# A nanobody against a charged helical face of a globin

How can a binder cover greasy side chains when charged ones lie all around them? Burying hydrocarbon is favorable, but taking water away from a charge is costly unless a polar partner replaces it. This was the problem posed by a largely helical site on the globin from Psychromonas sp. MB-3u-54, where leucines sat among acidic and basic residues.

The target sequence: MSFESCEYGVGDNSYTMAGKLSGITKLVDDFYHNMNVFSKSKKIRDMHPSDLSESRKKLSCFLSGWLGGPKLYAEHYGSINIPLAHKHLSVGIEERDAWLLCMQKAIDQQPYEASFKIYLMAQLRVPAERIRMVSGT

The starting nanobody: QVQLVESGGGLVQAEGSLRLSCLVSGDTRYALSMGWYRQAPGKQREFVARISLFGEIEYADSVRGRFTISKDNSKKTLYLQMGSLQPEDTAVYYCRLSSFSDYWGQGTQVTVSS

The predicted pose of the binder on its target:
């Protein structure tokens, strides 16, 4: 299935395909569960507070706007350059890849259309690499 | 379930070349990296080369400049081109796919005669 048939990047189509805020919240919960249980994500997990409730809220709010839905991150936290906010962290290739692994598994756990799963993973590689590139500079 | 099958090993004279192949089958959605390790008799398994999710490559110092790792996603195959082989390269070579679990092949013997 091509992007032309679904036009995921148009309007709020991606937000809707992700199940709006409730679907995004489920995705984010599964993502952080994966990060908690897998040894290969230990370094990236350790960059988060022991209580993940705020991390879940921040990521859900970010994804809402990033997918074309309500700009909840800006509404709750103000405008921010997400890659630059991670500049002080030590995110290397292994941490980027572990983050994407946790996200890939979380996406696969959702009732999303197969073409949307592929699209979403491709789009998420961009911010993940941007964070790695600026980290530790 | 991921399965890895190595091939291409054999007997070669010093300064010779071999190309190892690792055929990957099964579900690779969760692969982080793929690589090659080796184990000589009586020694621990050691890292040789690895290629990350985005294609970044790392080599052990002992093989840098002599070995080249590559992959062909359409053939689901990881390669190790080994050049300037020395007797010290004699080992069983293992393909590894790193994921939530590590997957290993059965290995292929490389023997470098002096």
């Amino acid at each position: 299935m091509s992007f032309e048939s679904c036009e995921y990047g148009v309007g709020d189509n991606s937000y809707t395909m992700a199940g709006k805020l409730s679907g995004i919240t489920k995705l984010v919960d599964d993502f952080y569960h994966n990060m908690n249980v897998f040894s290969k994500s230990k370094k990236i997990r350790d960059m988060h507070p022991s209580d993940l409730s705020e991390s879940r809220k921040k990521l859900s709010c970010f994804l809402s706007g990033w997918l074309g839905g309500p700009k909840l991150y800006a509404e709750h936290y103000g405008s921010i350059n997400i890659p630059l906010a991670h500049k002080h962290l030590s995110v290397g290739i292994e941490e980027r890849d572990a983050w994407l692994l946790c996200m890939q598994k979380a996406i696969d756990q959702q009732p999303y259309e197969a073409s949307f799963k592929i699209y979403l993973m491709a789009q998420l590689r961009v911010p993940a690499e941007r964070i790695r590139m600026v980290s530790g500079t | 379930q991921v399965q890895l099958v190595e091939s291409g090993g054999g007997l070669v004279q010093a300064e010779g070349s071999l190309r190892l192949s690792c055929l990957v089958s099964g579900d690779t959605r969760y692969a982080l990296s793929m690589g090659w390790y080796r184990q000589a008799p009586g020694k621990q398994r050691e890292f040789v080369a690895r290629i990350s999710l985005f294609g970044e490559i790392e080599y052990a110092d002992s093989v840098r400049g002599r070995f080249t790792i590559s992959k062909d996603n359409s053939k689901k195959t990881l390669y190790l081109q080994m050049g300037s082989l020395q007797p010290e390269d004699t080992a069983v070579y293992y393909c590894r796919l790193s994921s939530f679990s590590d997957y290993w092949g059965q290995g292929t013997q490389v023997t470098v005669s002096s």

Every structure and every effect on binding described here came from computation, not from experiment. Numbering runs sequentially along each chain and follows no antibody scheme. Each variant was made from the best design so far, the incumbent, and compared with it.

## The CDR2 and CDR3 footholds

The first variant combined p.Phe54Pro in CDR2 with p.Ser99Asp in CDR3, and it ranked worse than the start. Phe54 had rested against the target's Arg96, Leu100, Arg125 and Glu129, while the backbone of Ser99 had hydrogen-bonded to target Lys40. The variant could not be placed reliably. Losing the broad aromatic ring was a plausible cost, but the two changes could not be judged separately, and neither was kept.

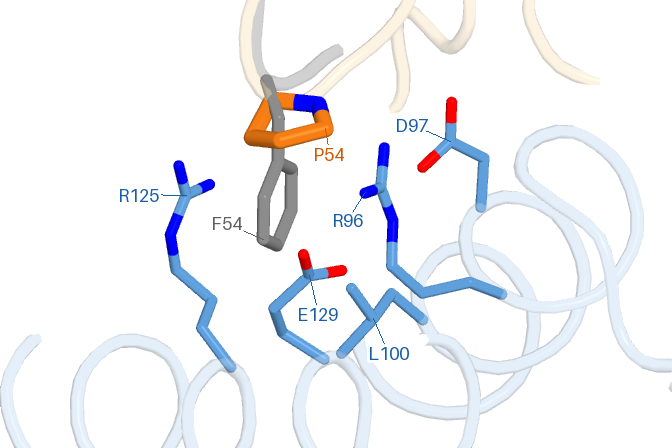
The p.Phe54Pro change laid onto the earlier pose, with the old side chain gray, the new one orange, and target residues including Arg96, Leu100, Arg125 and Glu129 blue. Here and below, any dashes link polar atoms that lie close in one sampled model; the description keeps to bonds found in a majority of the models.

For p.Leu53Val in CDR2, the predicted effect was negative. Leu53 had touched target Asp97 and Leu100, with a backbone hydrogen bond to the aspartate. Valine is shorter and branches closer to the backbone, so it may have fitted less well, although no trustworthy pose emerged to show this.

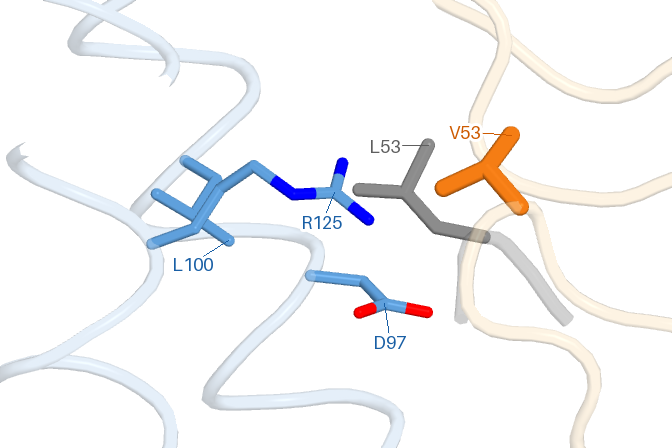
The p.Leu53Val change laid onto the earlier pose, beside target Asp97, Leu100 and Arg125.

The CDR3 change p.Ser98Arg was inferior by the score. Serine had offered a hydrogen bond to target Lys40, and the arginine variant's placement was uncertain. A long, positive side chain beside a lysine could have brought crowding, repulsion or both. The starting design remained the incumbent.

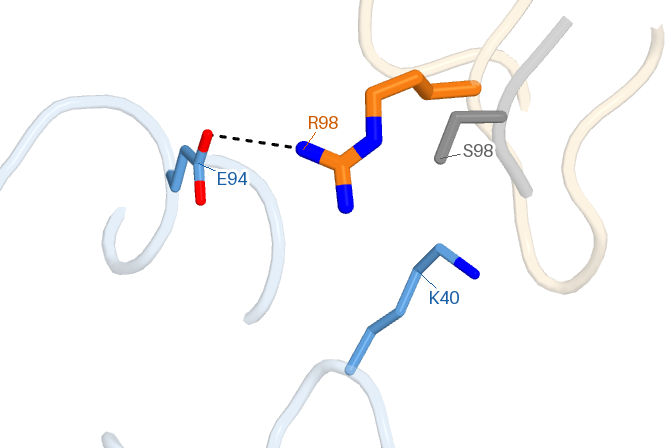
The p.Ser98Arg change with target Lys40 and Glu94.

## Along the target helix from Ile93 to Leu101

In CDR2, p.Ser52Arg was expected to enhance affinity and was carried forward. Serine had only grazed target Ile93, Arg96 and Asp97. Arginine lay against Ile93 and formed a salt bridge with target Glu94, its hydrocarbon stem and charged tip suiting a spot where a greasy residue adjoined an acid. These gains apparently outweighed the loss of the backbone hydrogen bond from binder Leu53 to Asp97.

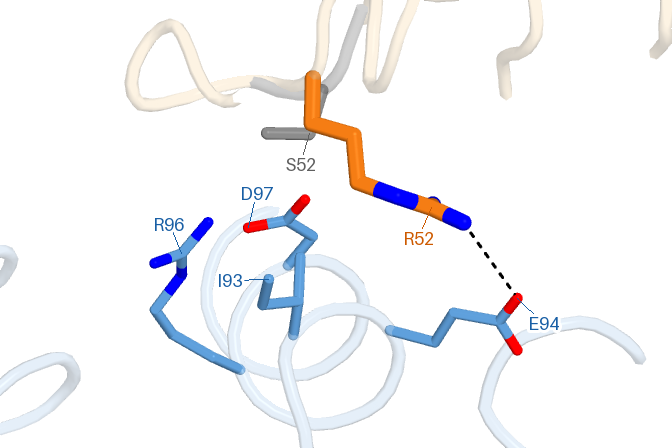
The p.Ser52Arg change with target Ile93, Glu94, Arg96 and Asp97.

The CDR1 change p.Leu32Thr ranked better and joined Arg52 in the incumbent. Both leucine and threonine touched target Asp97 and Leu101, so the contacts did not explain the gain. Perhaps a smaller, partly polar side chain was easier to accommodate beside the aspartate.

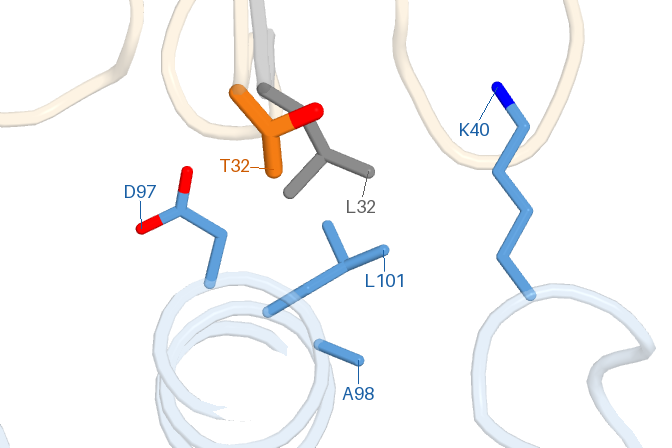
The p.Leu32Thr change with target Lys40, Asp97, Ala98 and Leu101.

Pairing p.Arg52Asn with the CDR3 change p.Asp102Phe had a strongly negative predicted effect. The incumbent's Arg52 had formed a salt bridge with target Glu94, and its Asp102 with target Lys40. Neutral replacements could preserve neither, and no dependable pose was found. The lost charge pairing probably mattered, though each change's share was unknown.

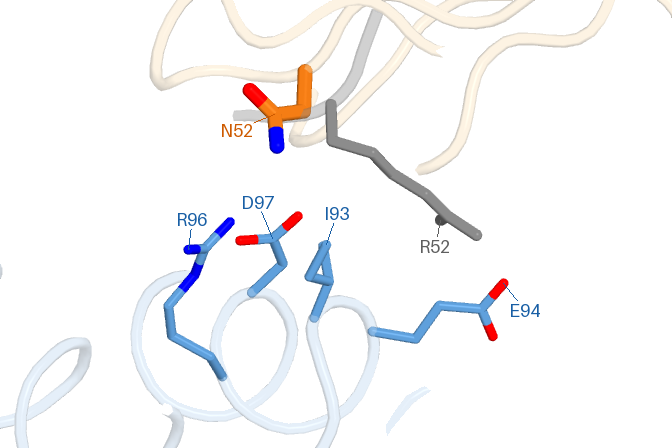
The p.Arg52Asn change with target Ile93, Glu94, Arg96 and Asp97.

On its own, p.Arg52Leu was expected to reduce affinity. Leucine preserved the contact with target Ile93 but gave up the salt bridge to Glu94. This suggested that arginine's charged tip supplied something that hydrocarbon alone could not, and Arg52 stayed.

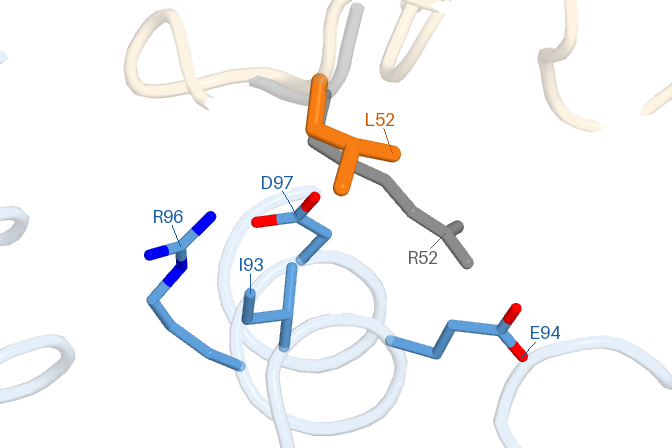
The p.Arg52Leu change with target Ile93, Glu94, Arg96 and Asp97.

## The aromatic contacts and the loop at target Lys40

A variant with both p.Ser98Asp and p.Phe100Trp in CDR3 was superior by the score, and both changes entered the incumbent. Tryptophan met the same target residues as phenylalanine had: Phe38, Leu101 and Lys105. Aspartate lost serine's hydrogen bond to target Lys40 and scarcely reached that residue. The larger ring may have covered the patch more fully, and a negative charge may have suited the nearby lysine, but neither change was tested alone.

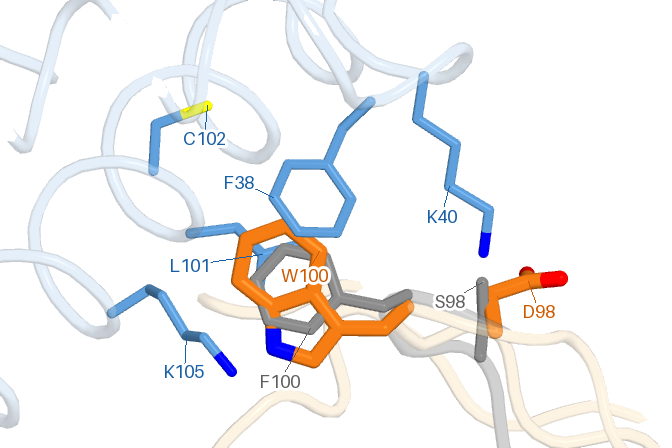
The p.Phe100Trp and p.Ser98Asp changes with target Phe38, Lys40, Leu101 and Lys105.

Together, p.Tyr30Asp in CDR1 and p.Trp100Asp in CDR3 ranked far worse. Tyr30 had lain against target Leu101, Gln104 and Lys105 and hydrogen-bonded to Asp108. Each new aspartate formed a salt bridge with Lys105, but binder position 30 lost Gln104 and Asp108, and position 100 lost Phe38 and Leu101. Charge pairing seemed a poor exchange for aromatic coverage here, and both rings were retained.

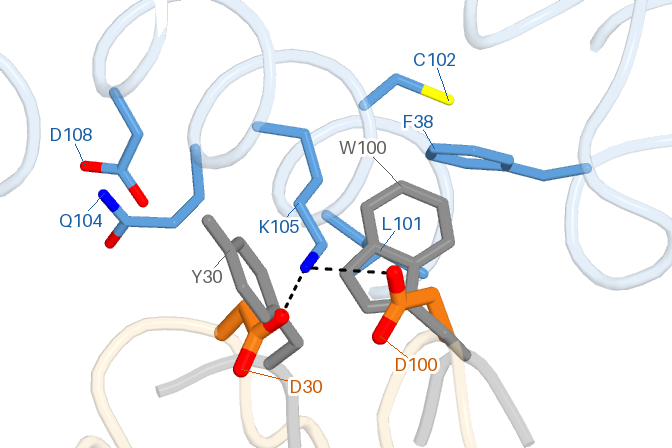
The p.Tyr30Asp and p.Trp100Asp changes with target Phe38, Leu101, Gln104, Lys105 and Asp108.

The CDR2 change p.Phe54Asp was expected to reduce affinity greatly. Target Arg96 and Arg125 might have seemed inviting partners for an acid, but phenylalanine had also covered Leu100 and Glu129. With no reliable pose, the explanation remained an inference: this surface probably favored a ring lying across leucine and the hydrocarbon stems of the charged residues. Phe54 stayed.

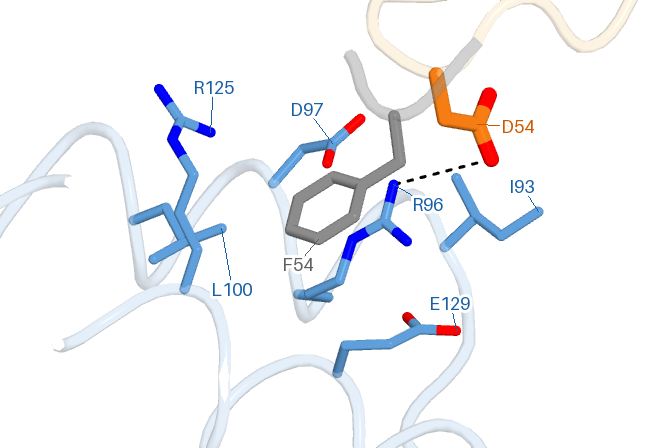
The p.Phe54Asp change with target Arg96, Leu100, Arg125 and Glu129.

In CDR3, p.Asp98Tyr was far inferior by the score and was dropped. Both side chains made only marginal contact with target Lys40, and binder Tyr30 even gained packing against target Asp108, so the contacts did not account for the decline. Taken with the earlier arginine, the result suggested that position 98 tolerated large side chains poorly. Removing a negative charge near the lysine may also have contributed.

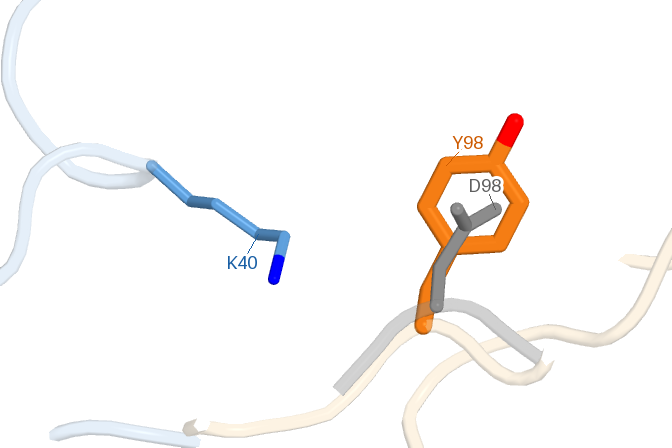
The p.Asp98Tyr change with target Lys40.

At the neighboring position, p.Ser99Gly had a positive predicted effect and was carried forward. The hydrogen bond to target Lys40 survived, since it came from the backbone and needed no side chain. Elsewhere, binder Trp100 gained contact with target Val37, and binder Tyr30 settled against target Asp108. Glycine permits backbone angles that other residues resist, which may have let the loop and the aromatic side chains sit more closely.

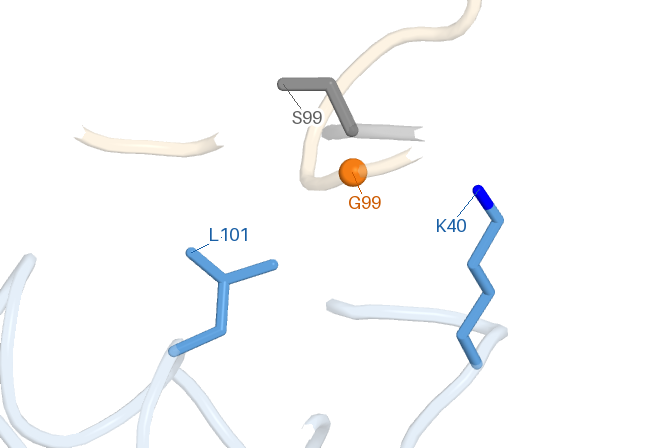
The p.Ser99Gly change with target Lys40 and Leu101.

The CDR1 change p.Tyr30Phe ranked about level with the incumbent, which therefore kept tyrosine. Phenylalanine lost the hydrogen bond to target Asp108 but still touched Leu101, Gln104, Lys105 and Asp108. The ring appeared to do most of the work, perhaps because the hydroxyl's bond merely replaced one it could have made to water.

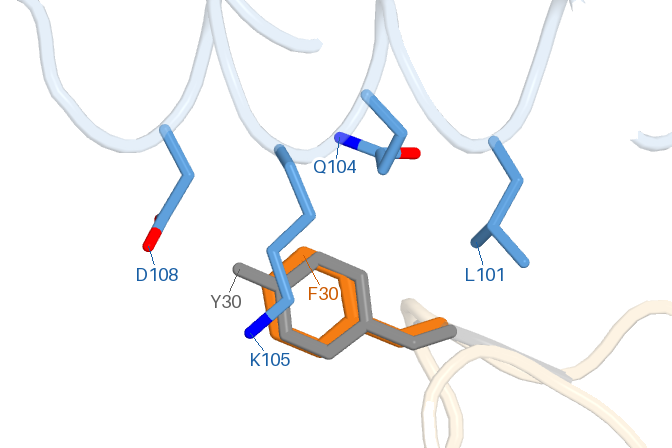
The p.Tyr30Phe change with target Leu101, Gln104, Lys105 and Asp108.

## The CDR2 tip at target Leu100 and Arg125

With p.Leu53Ile, the design ranked worse. Leucine had fitted against target Asp97 and Leu100, whereas isoleucine only brushed Asp97 and Arg125. Binder Arg52 gained a salt bridge to Asp97, but Tyr30 lost its packing on target Asp108. Since isoleucine matches leucine in size and shares valine's early branch, shape seemed to matter here beyond greasiness alone. Leu53 was retained.

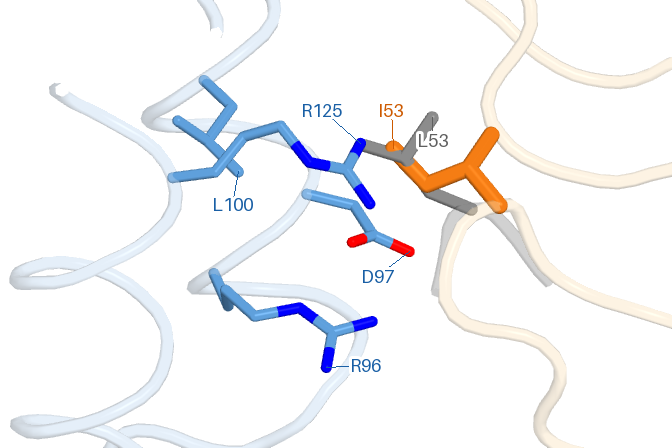
The p.Leu53Ile change with target Arg96, Asp97, Leu100 and Arg125.

The combination of p.Leu53Asp and p.Phe54Tyr was expected to reduce affinity and was not adopted. Asp53 traded leucine's contacts with target Asp97 and Leu100 for a salt bridge to Arg125. Tyr54 kept the ring's contacts and added a hydrogen bond to the Arg125 backbone, while binder Arg52 gained a salt bridge to Asp97. Across the interface, however, Tyr30 lost target Leu101 and Trp100 lost target Val37. The new polar bonds apparently failed to repay the lost nonpolar contact, though neither change could be blamed alone.

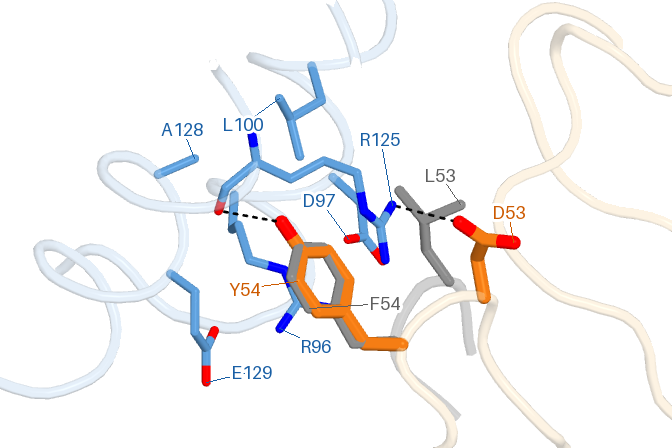
The p.Phe54Tyr and p.Leu53Asp changes with target Arg96, Asp97, Leu100, Arg125 and Glu129.

## The interface as a whole

The best design carried p.Leu32Thr, p.Ser52Arg, p.Ser98Asp, p.Ser99Gly and p.Phe100Trp. It ranked far better than the start, and its interface was predicted with confidence.

Its sequence: QVQLVESGGGLVQAEGSLRLSCLVSGDTRYATSMGWYRQAPGKQREFVARIRLFGEIEYADSVRGRFTISKDNSKKTLYLQMGSLQPEDTAVYYCRLDGWSDYWGQGTQVTVSS

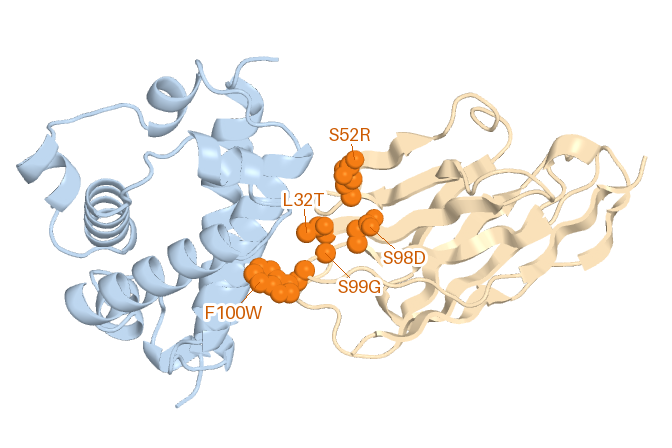
The whole final complex, with the target pale blue, the binder pale orange, and the side chains that differ from the start as orange spheres.

The predictions favored a binder that covered this site's nonpolar surface with rings and a well-fitted leucine. That meant tyrosine or phenylalanine at position 30 and an aromatic residue at 100, both over target Leu101 and Lys105, with the final Trp100 also reaching Asn34, Val37 and Phe38. It also meant Leu53 and Phe54 over target Leu100.

Around that core, the favored design paired charges. Binder Arg52 with target Glu94 had the most direct support. Binder Arg29, Glu56 and Asp102 met target Asp108, Arg96 and Lys40, respectively, although none was tested alone. Compact residues were preferred nearby: threonine at 32, glycine at 99, and a small polar residue at 98, where aspartate arrived together with Trp100.

The predictions argued against early-branching side chains at 53, bulky ones at 98, and removal of the charge at 52. They argued strongly against replacing the aromatic residues with aspartate, even where a positive target residue lay within reach.